Client: The target is an M15 peptidase from unclassified Microviridae. Its sequence is: MEFFRYSEFQCKCGCGMLPQPFVMDNLDHIRRALRVPLVIHSGARCARHNARVGGALLSQHVKGRAVDIRWPEGHQSALLGLLQRNGVRGIGIYPTFVHADWREGPSAFWVRPEGART

The starting binder is a nanobody of 125 residues: QVQLVETGGGLVQTGGSLRLSCKASGRTSNILAMGWFRQAPGKERDFVAKIYIIVSITTYADSVKGRFTISRDNASNMVYLLMNNLKPEDTAVYYCAAQSFNRLSSDKEEGYEYWGQGTQVTVSS

Structure prediction before any mutation:
Amino acid sequence: MEFFRYSEFQCKCGCGMLPQPFVMDNLDHIRRALRVPLVIHSGARCARHNARVGGALLSQHVKGRAVDIRWPEGHQSALLGLLQRNGVRGIGIYPTFVHADWREGPSAFWVRPEGART
Amino acid sequence: QVQLVETGGGLVQTGGSLRLSCKASGRTSNILAMGWFRQAPGKERDFVAKIYIIVSITTYADSVKGRFTISRDNASNMVYLLMNNLKPEDTAVYYCAAQSFNRLSSDKEEGYEYWGQGTQVTVSS
């Protein structure tokens, strides 16, 4: 990877779990195209950690197919467009970050103005 | 830093159609959604429709579902409101509005940071 360390995507519980490789490869490509730093708020979540933070049982983070990215100030629309063009099919809009996932099946879109715990 | 300009208002008879346009200019990279509100004389501004710009997801007020269609042109930063089967109750000043990533909220006017000056739509009996 050119722009990220693997530790930025690891489960925050310390178990070492990583997302599927294609997630990290896509983020590296998106970062290169956007030309501004991206901060990863959340990557992989093991099932135990996901439950502790109140994540959904079928969370795309547990499947290693999701990432939460802090909004890059001034580049929010560009990031969203790059995510969509790079196969992201699940998009959640939060006040301080965007949830992006490469889910199988139908696309999903939601907006949470109140924010989220993780 | 974003300017919105509406066009396409006018007088139309009941059952008729009209298309409003809104052009956004300035620093549009911060815009999450664009939409339309309307204000009849003596009433508050009411939500009509919005479109999330990048993902093209649309939402509508119940009173206009099935009659109005919001759309956008990716190339020109234009958002359109096609209004079919117009009724006298649709008579109002129509405002284009934009919601930024910095100010997420509900479909109330407080959640929209940028506003046009409005265009009059009059539906005659």
């Amino acid at each position: 990877m050119e722009f990220f360390r693997y530790s930025e995507f690891q489960c925050k519980c310390g178990c070492g779990m990583l997302p599927q490789p294609f997630v990290m490869d896509n983020l590296d490509h998106i970062r290169r195209a956007l030309r501004v730093p991206l901060v990863i708020h959340s990557g992989a979540r093991c099932a135990r950690h996901n439950a502790r933070v109140g994540g959904a049982l079928l969370s795309q983070h547990v499947k290693g197919r999701a990432v939460d990215i802090r909004w890059p100030e001034g580049h929010q629309s560009a990031l969203l467009g790059l995510l969509q063009r790079n196969g992201v099919r699940g998009i959640g809009i939060y006040p301080t970050f965007v949830h992006a996932d490469w889910r199988e099946g139908p696309s999903a879109f939601w907006v949470r103005p109140e924010g989220a715990r993780t | 830093q974003v300017q919105l300009v509406e066009t396409g208002g006018g007088l139309v008879q009941t059952g008729g159609s009209l298309r409003l346009s809104c052009k956004a200019s300035g620093r549009t990279s911060n815009i999450l959604a664009m939409g339309w509100f309307r204000q009849a004389p003596g009433k508050e501004r009411d939500f009509v429709a919005k479109i999330y710009i990048i993902v093209s997801i649309t939402t509508y007020a119940d009173s206009v579902k099935g009659r109005f269609t919001i759309s956008r042109d990716n190339a020109s930063n234009m958002v359109y409101l096609l209004m079919n089967n117009l009724k006298p109750e649709d008579t109002a000043v129509y405002y284009c509005a934009a919601q930024s990533f910095n100010r997420l909220s509900s479909d109330k006017e407080e959640g929209y940071e940028y506003w046009g000056q409005g265009t009059q739509v009059t539906v005659s009996s």

What does the site look like?

Consultant: It spans a target helix carrying Q76, S77, L80 and Q84, strands carrying I91, I93, F109 and V111, and loop residues such as W71. At the start, the binder's CDR1 hydrogen-bonds to the helix, CDR2 gathers around target F109, and CDR3 rests on target W71, the helix and I93. Numbering is sequential along each chain, with no antibody scheme. All structures and outcomes here are computed, not measured in a laboratory.

Client: True or false: mutating the binder from N to D at position 30, I to Y at position 54 and F to Q at position 101 would favor binding.

Consultant: False; it is predicted to disfavor binding strongly. Binder N30 only grazes the helix, but I54 lies against target S77 and L80, and binder F101 against those two plus W71 and Q76. The candidate has no reliable pose. More polar side chains may spoil that packing, though no single mutation can be blamed. The starting design remains the parent sequence, the best so far.

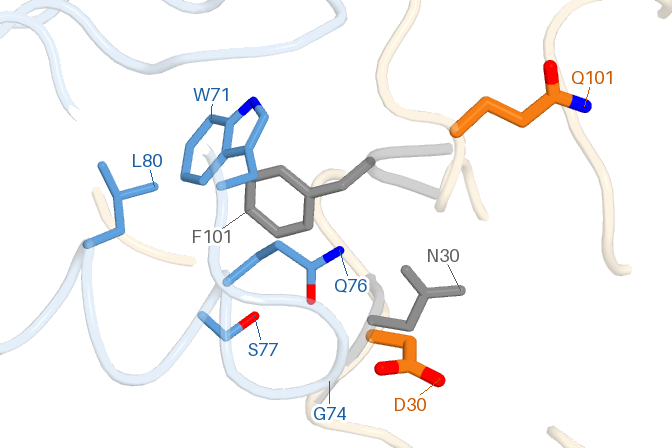
F to Q at position 101 and N to D at position 30, laid onto the parent's pose, with old side chains gray, new ones orange, and target W71, Q76, S77 and L80 blue. Each close-up shows one of several predicted models, with close polar atoms joined by dashes; the text follows the consensus of the predictions, so the two can differ.

Client: How would S to G at position 29 with I to F at position 53 change engagement with the target?

Consultant: It greatly weakens predicted engagement, so the parent sequence stays. Binder G29 keeps serine's backbone hydrogen bonds to target S77, and position 53 has no steady contact with either side chain. Binder I54 loses its packing on target S77, which hardly explains so large a drop.

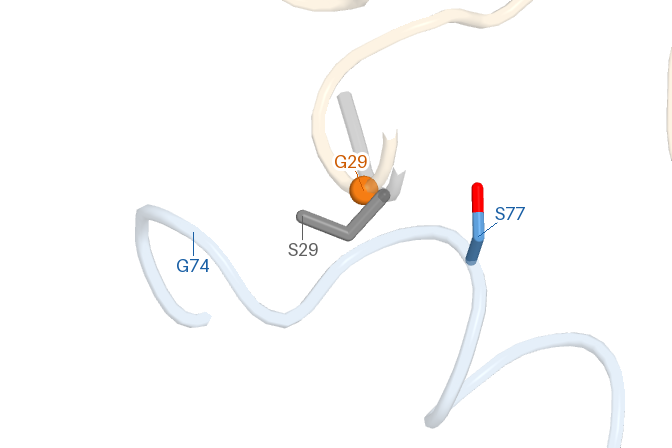
S to G at position 29, with target G74 and S77.

Client: I to F at position 53 alone: good idea or bad idea?

Consultant: Bad idea here; predicted binding drops, though less than with the pair. Binder F53 still makes no steady contact, while binder L32 loses target I93 and binder I54 loses target S77. The larger ring may disturb its neighbors. It is not kept.

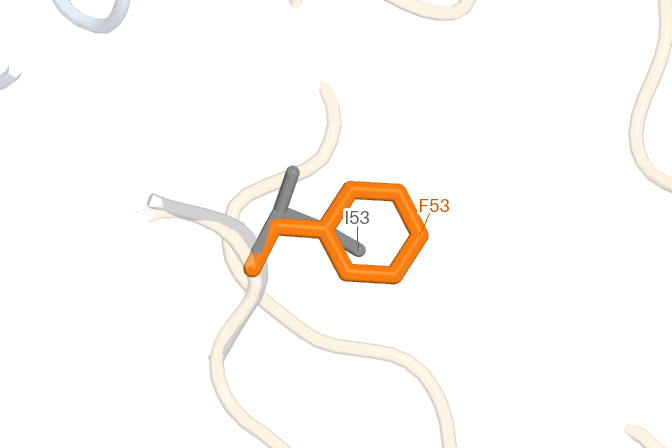
I to F at position 53, with no target residue close enough to be drawn.

Client: True or false: S to G at position 29 with Y to N at position 52 would favor binding.

Consultant: False; modelled binding is far worse, and neither is kept. In the parent sequence, Y52 lies against target F109 and V111. A small, polar asparagine probably covers that hydrophobic patch poorly, but the candidate cannot be placed with confidence, and the glycine may share the blame.

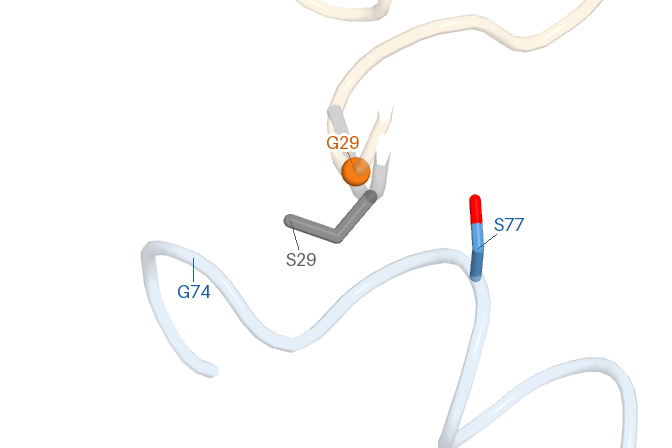
S to G at position 29, beside target G74 and S77.

Client: How would S to G at position 29, V to F at position 55 and F to Y at position 101 change engagement?

Consultant: They strengthen predicted engagement, and this candidate becomes the parent sequence. Binder V55 touched only target F109, whereas F55 also packs against target Q84, R89, I91 and S107 and makes a backbone hydrogen bond to Q84. The ring seems to fill space that valine cannot reach. Binder G29 adds a backbone-to-backbone hydrogen bond with target Q76. Binder Y101 keeps target W71 and Q76 but leaves S77 and L80.

The pose also shifts. Binder L32 moves from target I93 onto Q76, S77 and L80, binder I31 loses its hydrogen bond to target S77, and binder Y52 loses target V111. The gain belongs to the three mutations together.

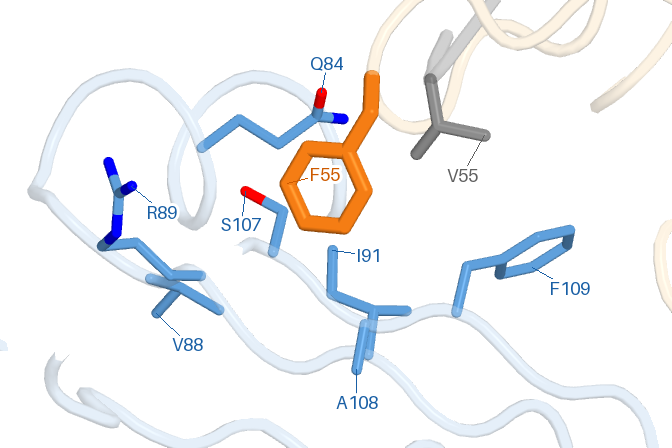
V to F at position 55, with target Q84, R89, I91, S107 and F109.

Client: F to M at position 55 with Y to D at position 101: good idea or bad idea?

Consultant: Bad idea; computed binding falls steeply, and no dependable pose emerges. The binder gives up one ring between target Q84 and F109 and another against target W71. Flexible methionine and short, charged aspartate are probably poor substitutes for those flat surfaces. Both rings stay.

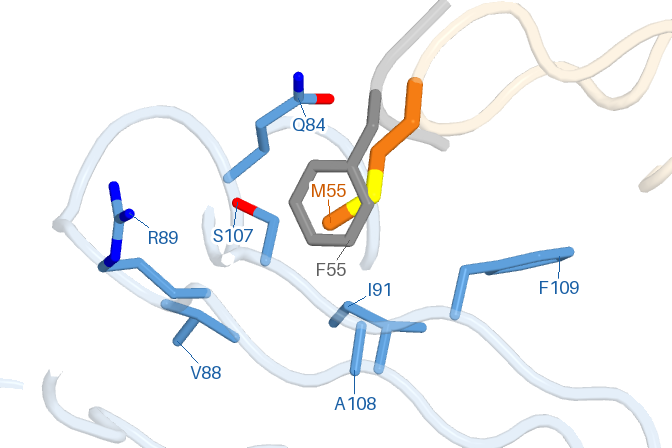
F to M at position 55, with target Q84, R89, I91 and F109.

Client: True or false: going back from G to S at position 29 would favor binding.

Consultant: False; it is expected to disfavor binding strongly, so glycine stays. Binder G29 hydrogen-bonds to the backbone of target Q76 and S77, and with serine the pose becomes uncertain. Serine was compatible with the starting pose, so I infer that the shifted arrangement needs glycine's small size or backbone freedom.

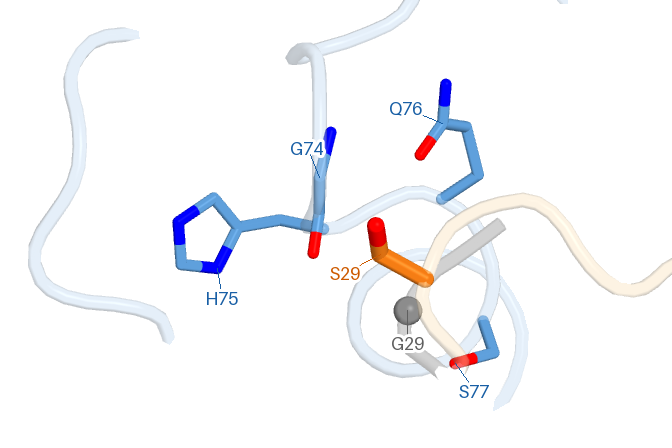
G to S at position 29, laid onto the parent's pose, with target G74, H75, Q76 and S77.

Client: How would L to H at position 104 change engagement?

Consultant: It weakens modelled engagement considerably. Binder L104 sits on target I93 and V111, while histidine only brushes target P95, R112, P113 and E114. The pose moves, and binder L32 trades the helix for target I93. Binder Y52 gains target V111 and binder F55 gains target L80, but these do not compensate. The hydrophobic patch seems to prefer leucine, which is retained.

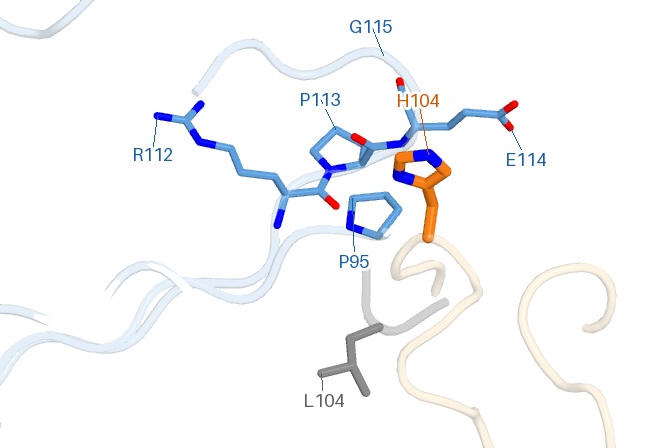
L to H at position 104, with the old binder laid onto the new pose beside target P95, R112, P113 and E114.

Client: I to F at position 53 with R to K at position 103: good idea or bad idea?

Consultant: Good idea; predicted affinity rises, and both join the parent sequence. The contacts do not explain it. In the current pose, binder I53 lies against target S77 and L80; F53 loses that packing and keeps only the backbone hydrogen bond to target Q84. Binder position 103 has no steady contact before or after, and binder L32 loses target Q76. Since F53 hurt the starting design, either the changed surroundings or the lysine may make the difference.

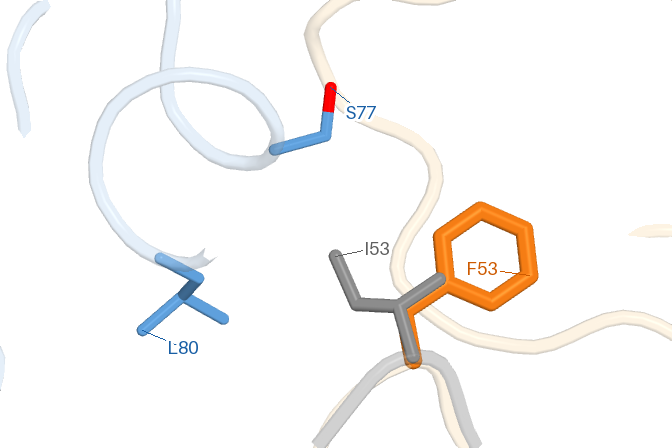
I to F at position 53, with target S77 and L80.

Client: True or false: G to S at position 29, L to I at position 32 and F to Q at position 55 would favor binding.

Consultant: False; predicted binding is far poorer, with no trustworthy pose, and none is kept. Serine alone was already costly after the pose shifted. Isoleucine may also fit less well than binder L32 against target W71, S77 and L80, and glutamine removes the broadly packed ring of binder F55. Their shares cannot be separated.

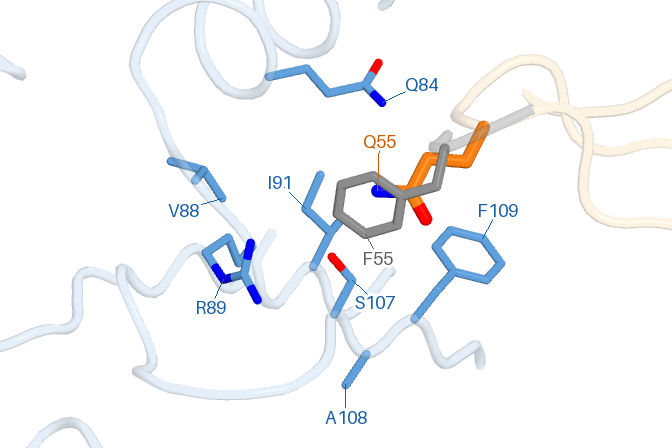
F to Q at position 55, with target Q84, R89, I91 and F109.

Client: How would L to W at position 32 change engagement?

Consultant: It sharply weakens computed engagement, so leucine stays. Binder L32 nestles among target W71, S77 and L80, and the candidate has no clear placement. Tryptophan is probably too bulky for that space.

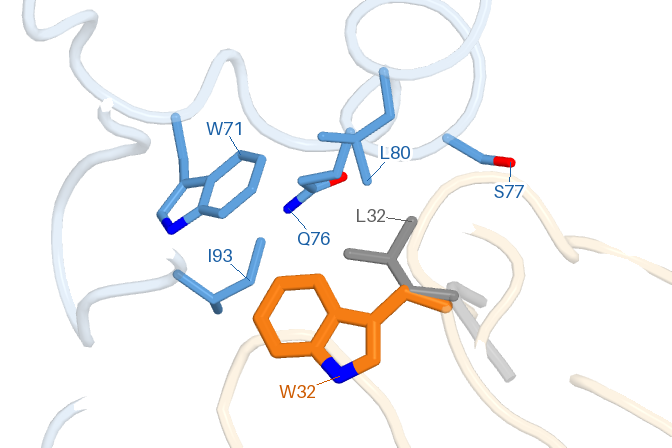
L to W at position 32, with target W71, Q76, S77, L80 and I93.

Client: Y to W at position 52 with I to M at position 57: good idea or bad idea?

Consultant: Bad idea; expected binding drops a long way, and the parent sequence stands. Both binder positions still touch target F109, and binder W52 even adds target V111. The contacts leave the loss unexplained, and show that touching more of the target need not improve a design.

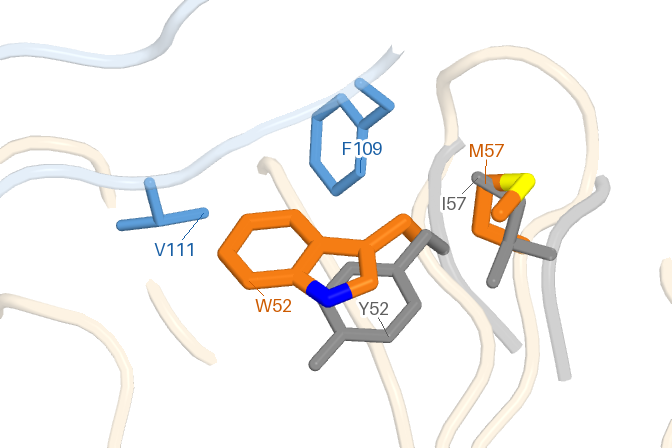
Y to W at position 52 and I to M at position 57, with target F109 and V111.

Client: True or false: F to Y at position 55 with L to Y at position 104 would favor binding.

Consultant: False; the pair is predicted to disfavor binding heavily, gives no convincing pose and is dropped. A hydroxyl on binder F55 might be crowded or lack a partner near target I91 and F109. Tyrosine might also be too large to replace binder L104 against target I93 and V111. Either or both could be responsible.

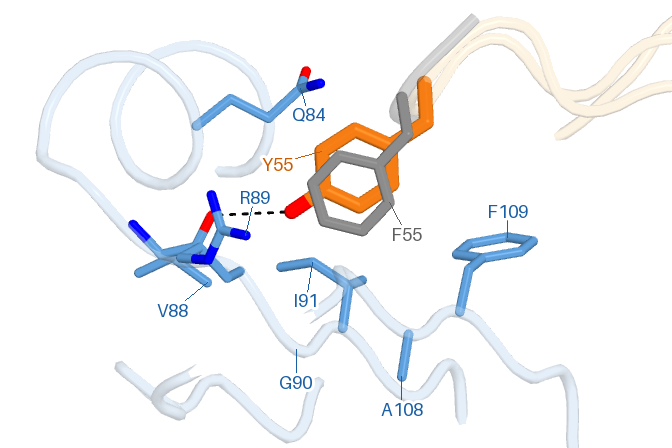
F to Y at position 55, with target Q84, R89, G90, I91 and F109.

Client: How would I to A at position 54 change engagement?

Consultant: It strengthens modelled engagement, and alanine enters the parent sequence. Binder I54 touched target L80, I91 and F109; alanine gives up L80 and keeps the others, while binder L32 regains target Q76. Trimming the side chain may relieve crowding and let the neighboring loops settle.

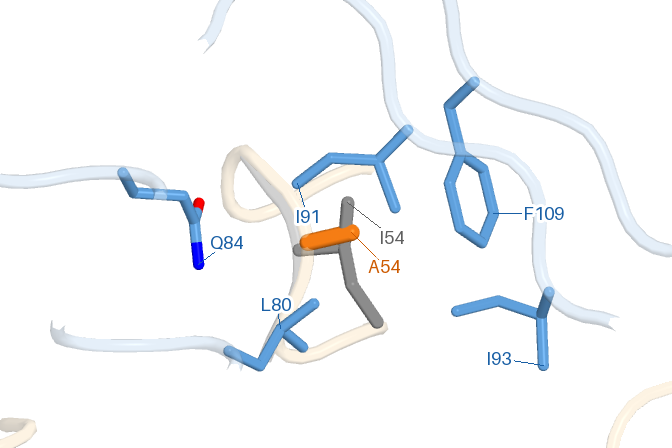
I to A at position 54, with target L80, Q84, I91, I93 and F109.

Client: I to L at position 31: good idea or bad idea?

Consultant: Bad idea; predicted binding drops sharply, so isoleucine stays. Binder I31 only skims target S77, whereas leucine makes a backbone hydrogen bond to it, and binder F55 gains target G90. However, binder L32 loses its packing on target S77. That may matter, but the contacts do not account for the size of the loss.

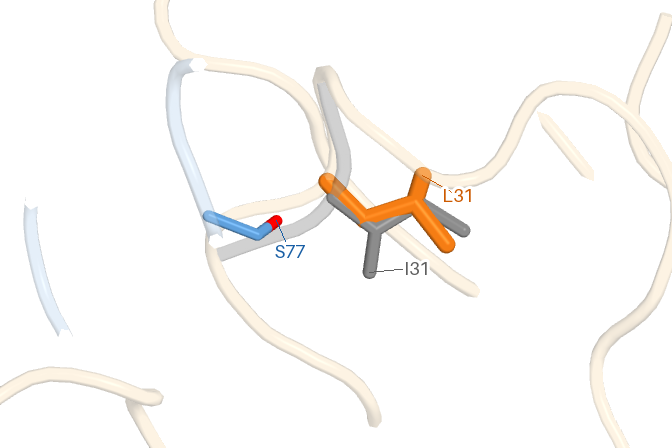
I to L at position 31, with target S77.

Client: True or false: Y to F at position 101 would favor binding.

Consultant: False; computed binding is far worse, and tyrosine is retained. Either ring rests against target W71 and Q76. The only chemical difference is the hydroxyl, so it appears to matter in this pose, although the contacts do not show why.

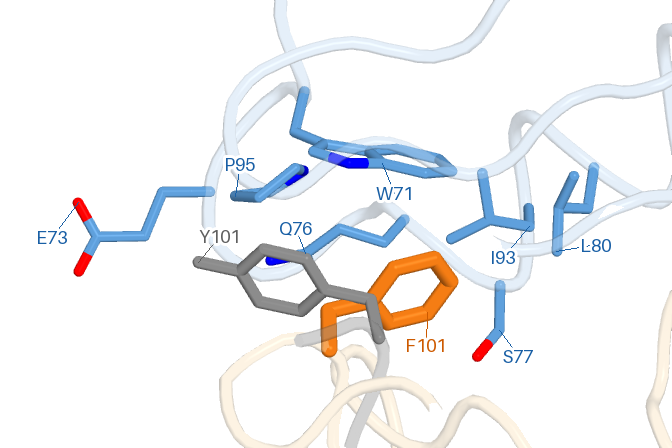
Y to F at position 101, with target W71, E73, Q76, I93 and P95.

Client: Which design is best overall?

Consultant: The one combining S to G at position 29, I to F at position 53, I to A at position 54, V to F at position 55, F to Y at position 101 and R to K at position 103. It is predicted to bind far better than the start, with a confidently modelled interface.

Its sequence is: QVQLVETGGGLVQTGGSLRLSCKASGRTGNILAMGWFRQAPGKERDFVAKIYFAFSITTYADSVKGRFTISRDNASNMVYLLMNNLKPEDTAVYYCAAQSYNKLSSDKEEGYEYWGQGTQVTVSS

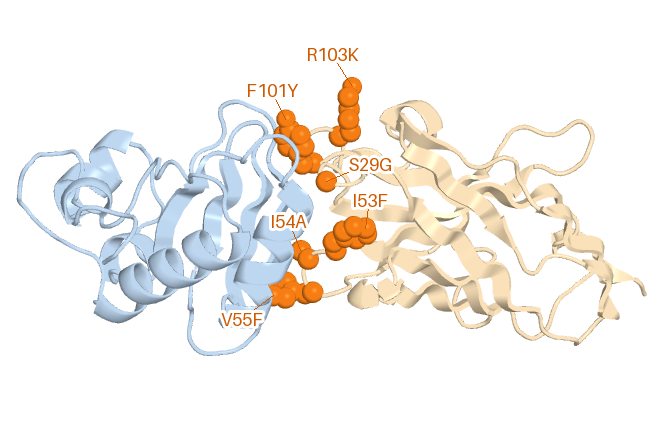
The whole final complex, with the target pale blue, the binder pale orange, and side chains that differ from the start as orange spheres.

Client: So what does this target want from a binder?

Consultant: The predictions favor closely fitted hydrophobic packing, anchored by backbone hydrogen bonds to the target helix. In CDR1, that means glycine at 29 beside target Q76 and S77, isoleucine at 31, and leucine at 32 against target W71 and L80. In CDR2, they favor phenylalanine at 55 bridging target Q84, I91 and F109, with a small alanine at 54, while binder Y52 and I57 flank target F109. Binder F53 and K103 are supported only as a pair. In CDR3, they favor tyrosine at 101 against target W71 and Q76, and leucine at 104 on target I93 and V111.

In this pose, they argue against serine at binder position 29, leucine at 31, tryptophan at 32, phenylalanine at 101 and histidine at 104. Replacements for binder Y52, F55 and I57 also fare badly, though only combinations speak to that. Extra bulk and seemingly conservative swaps both deserve caution.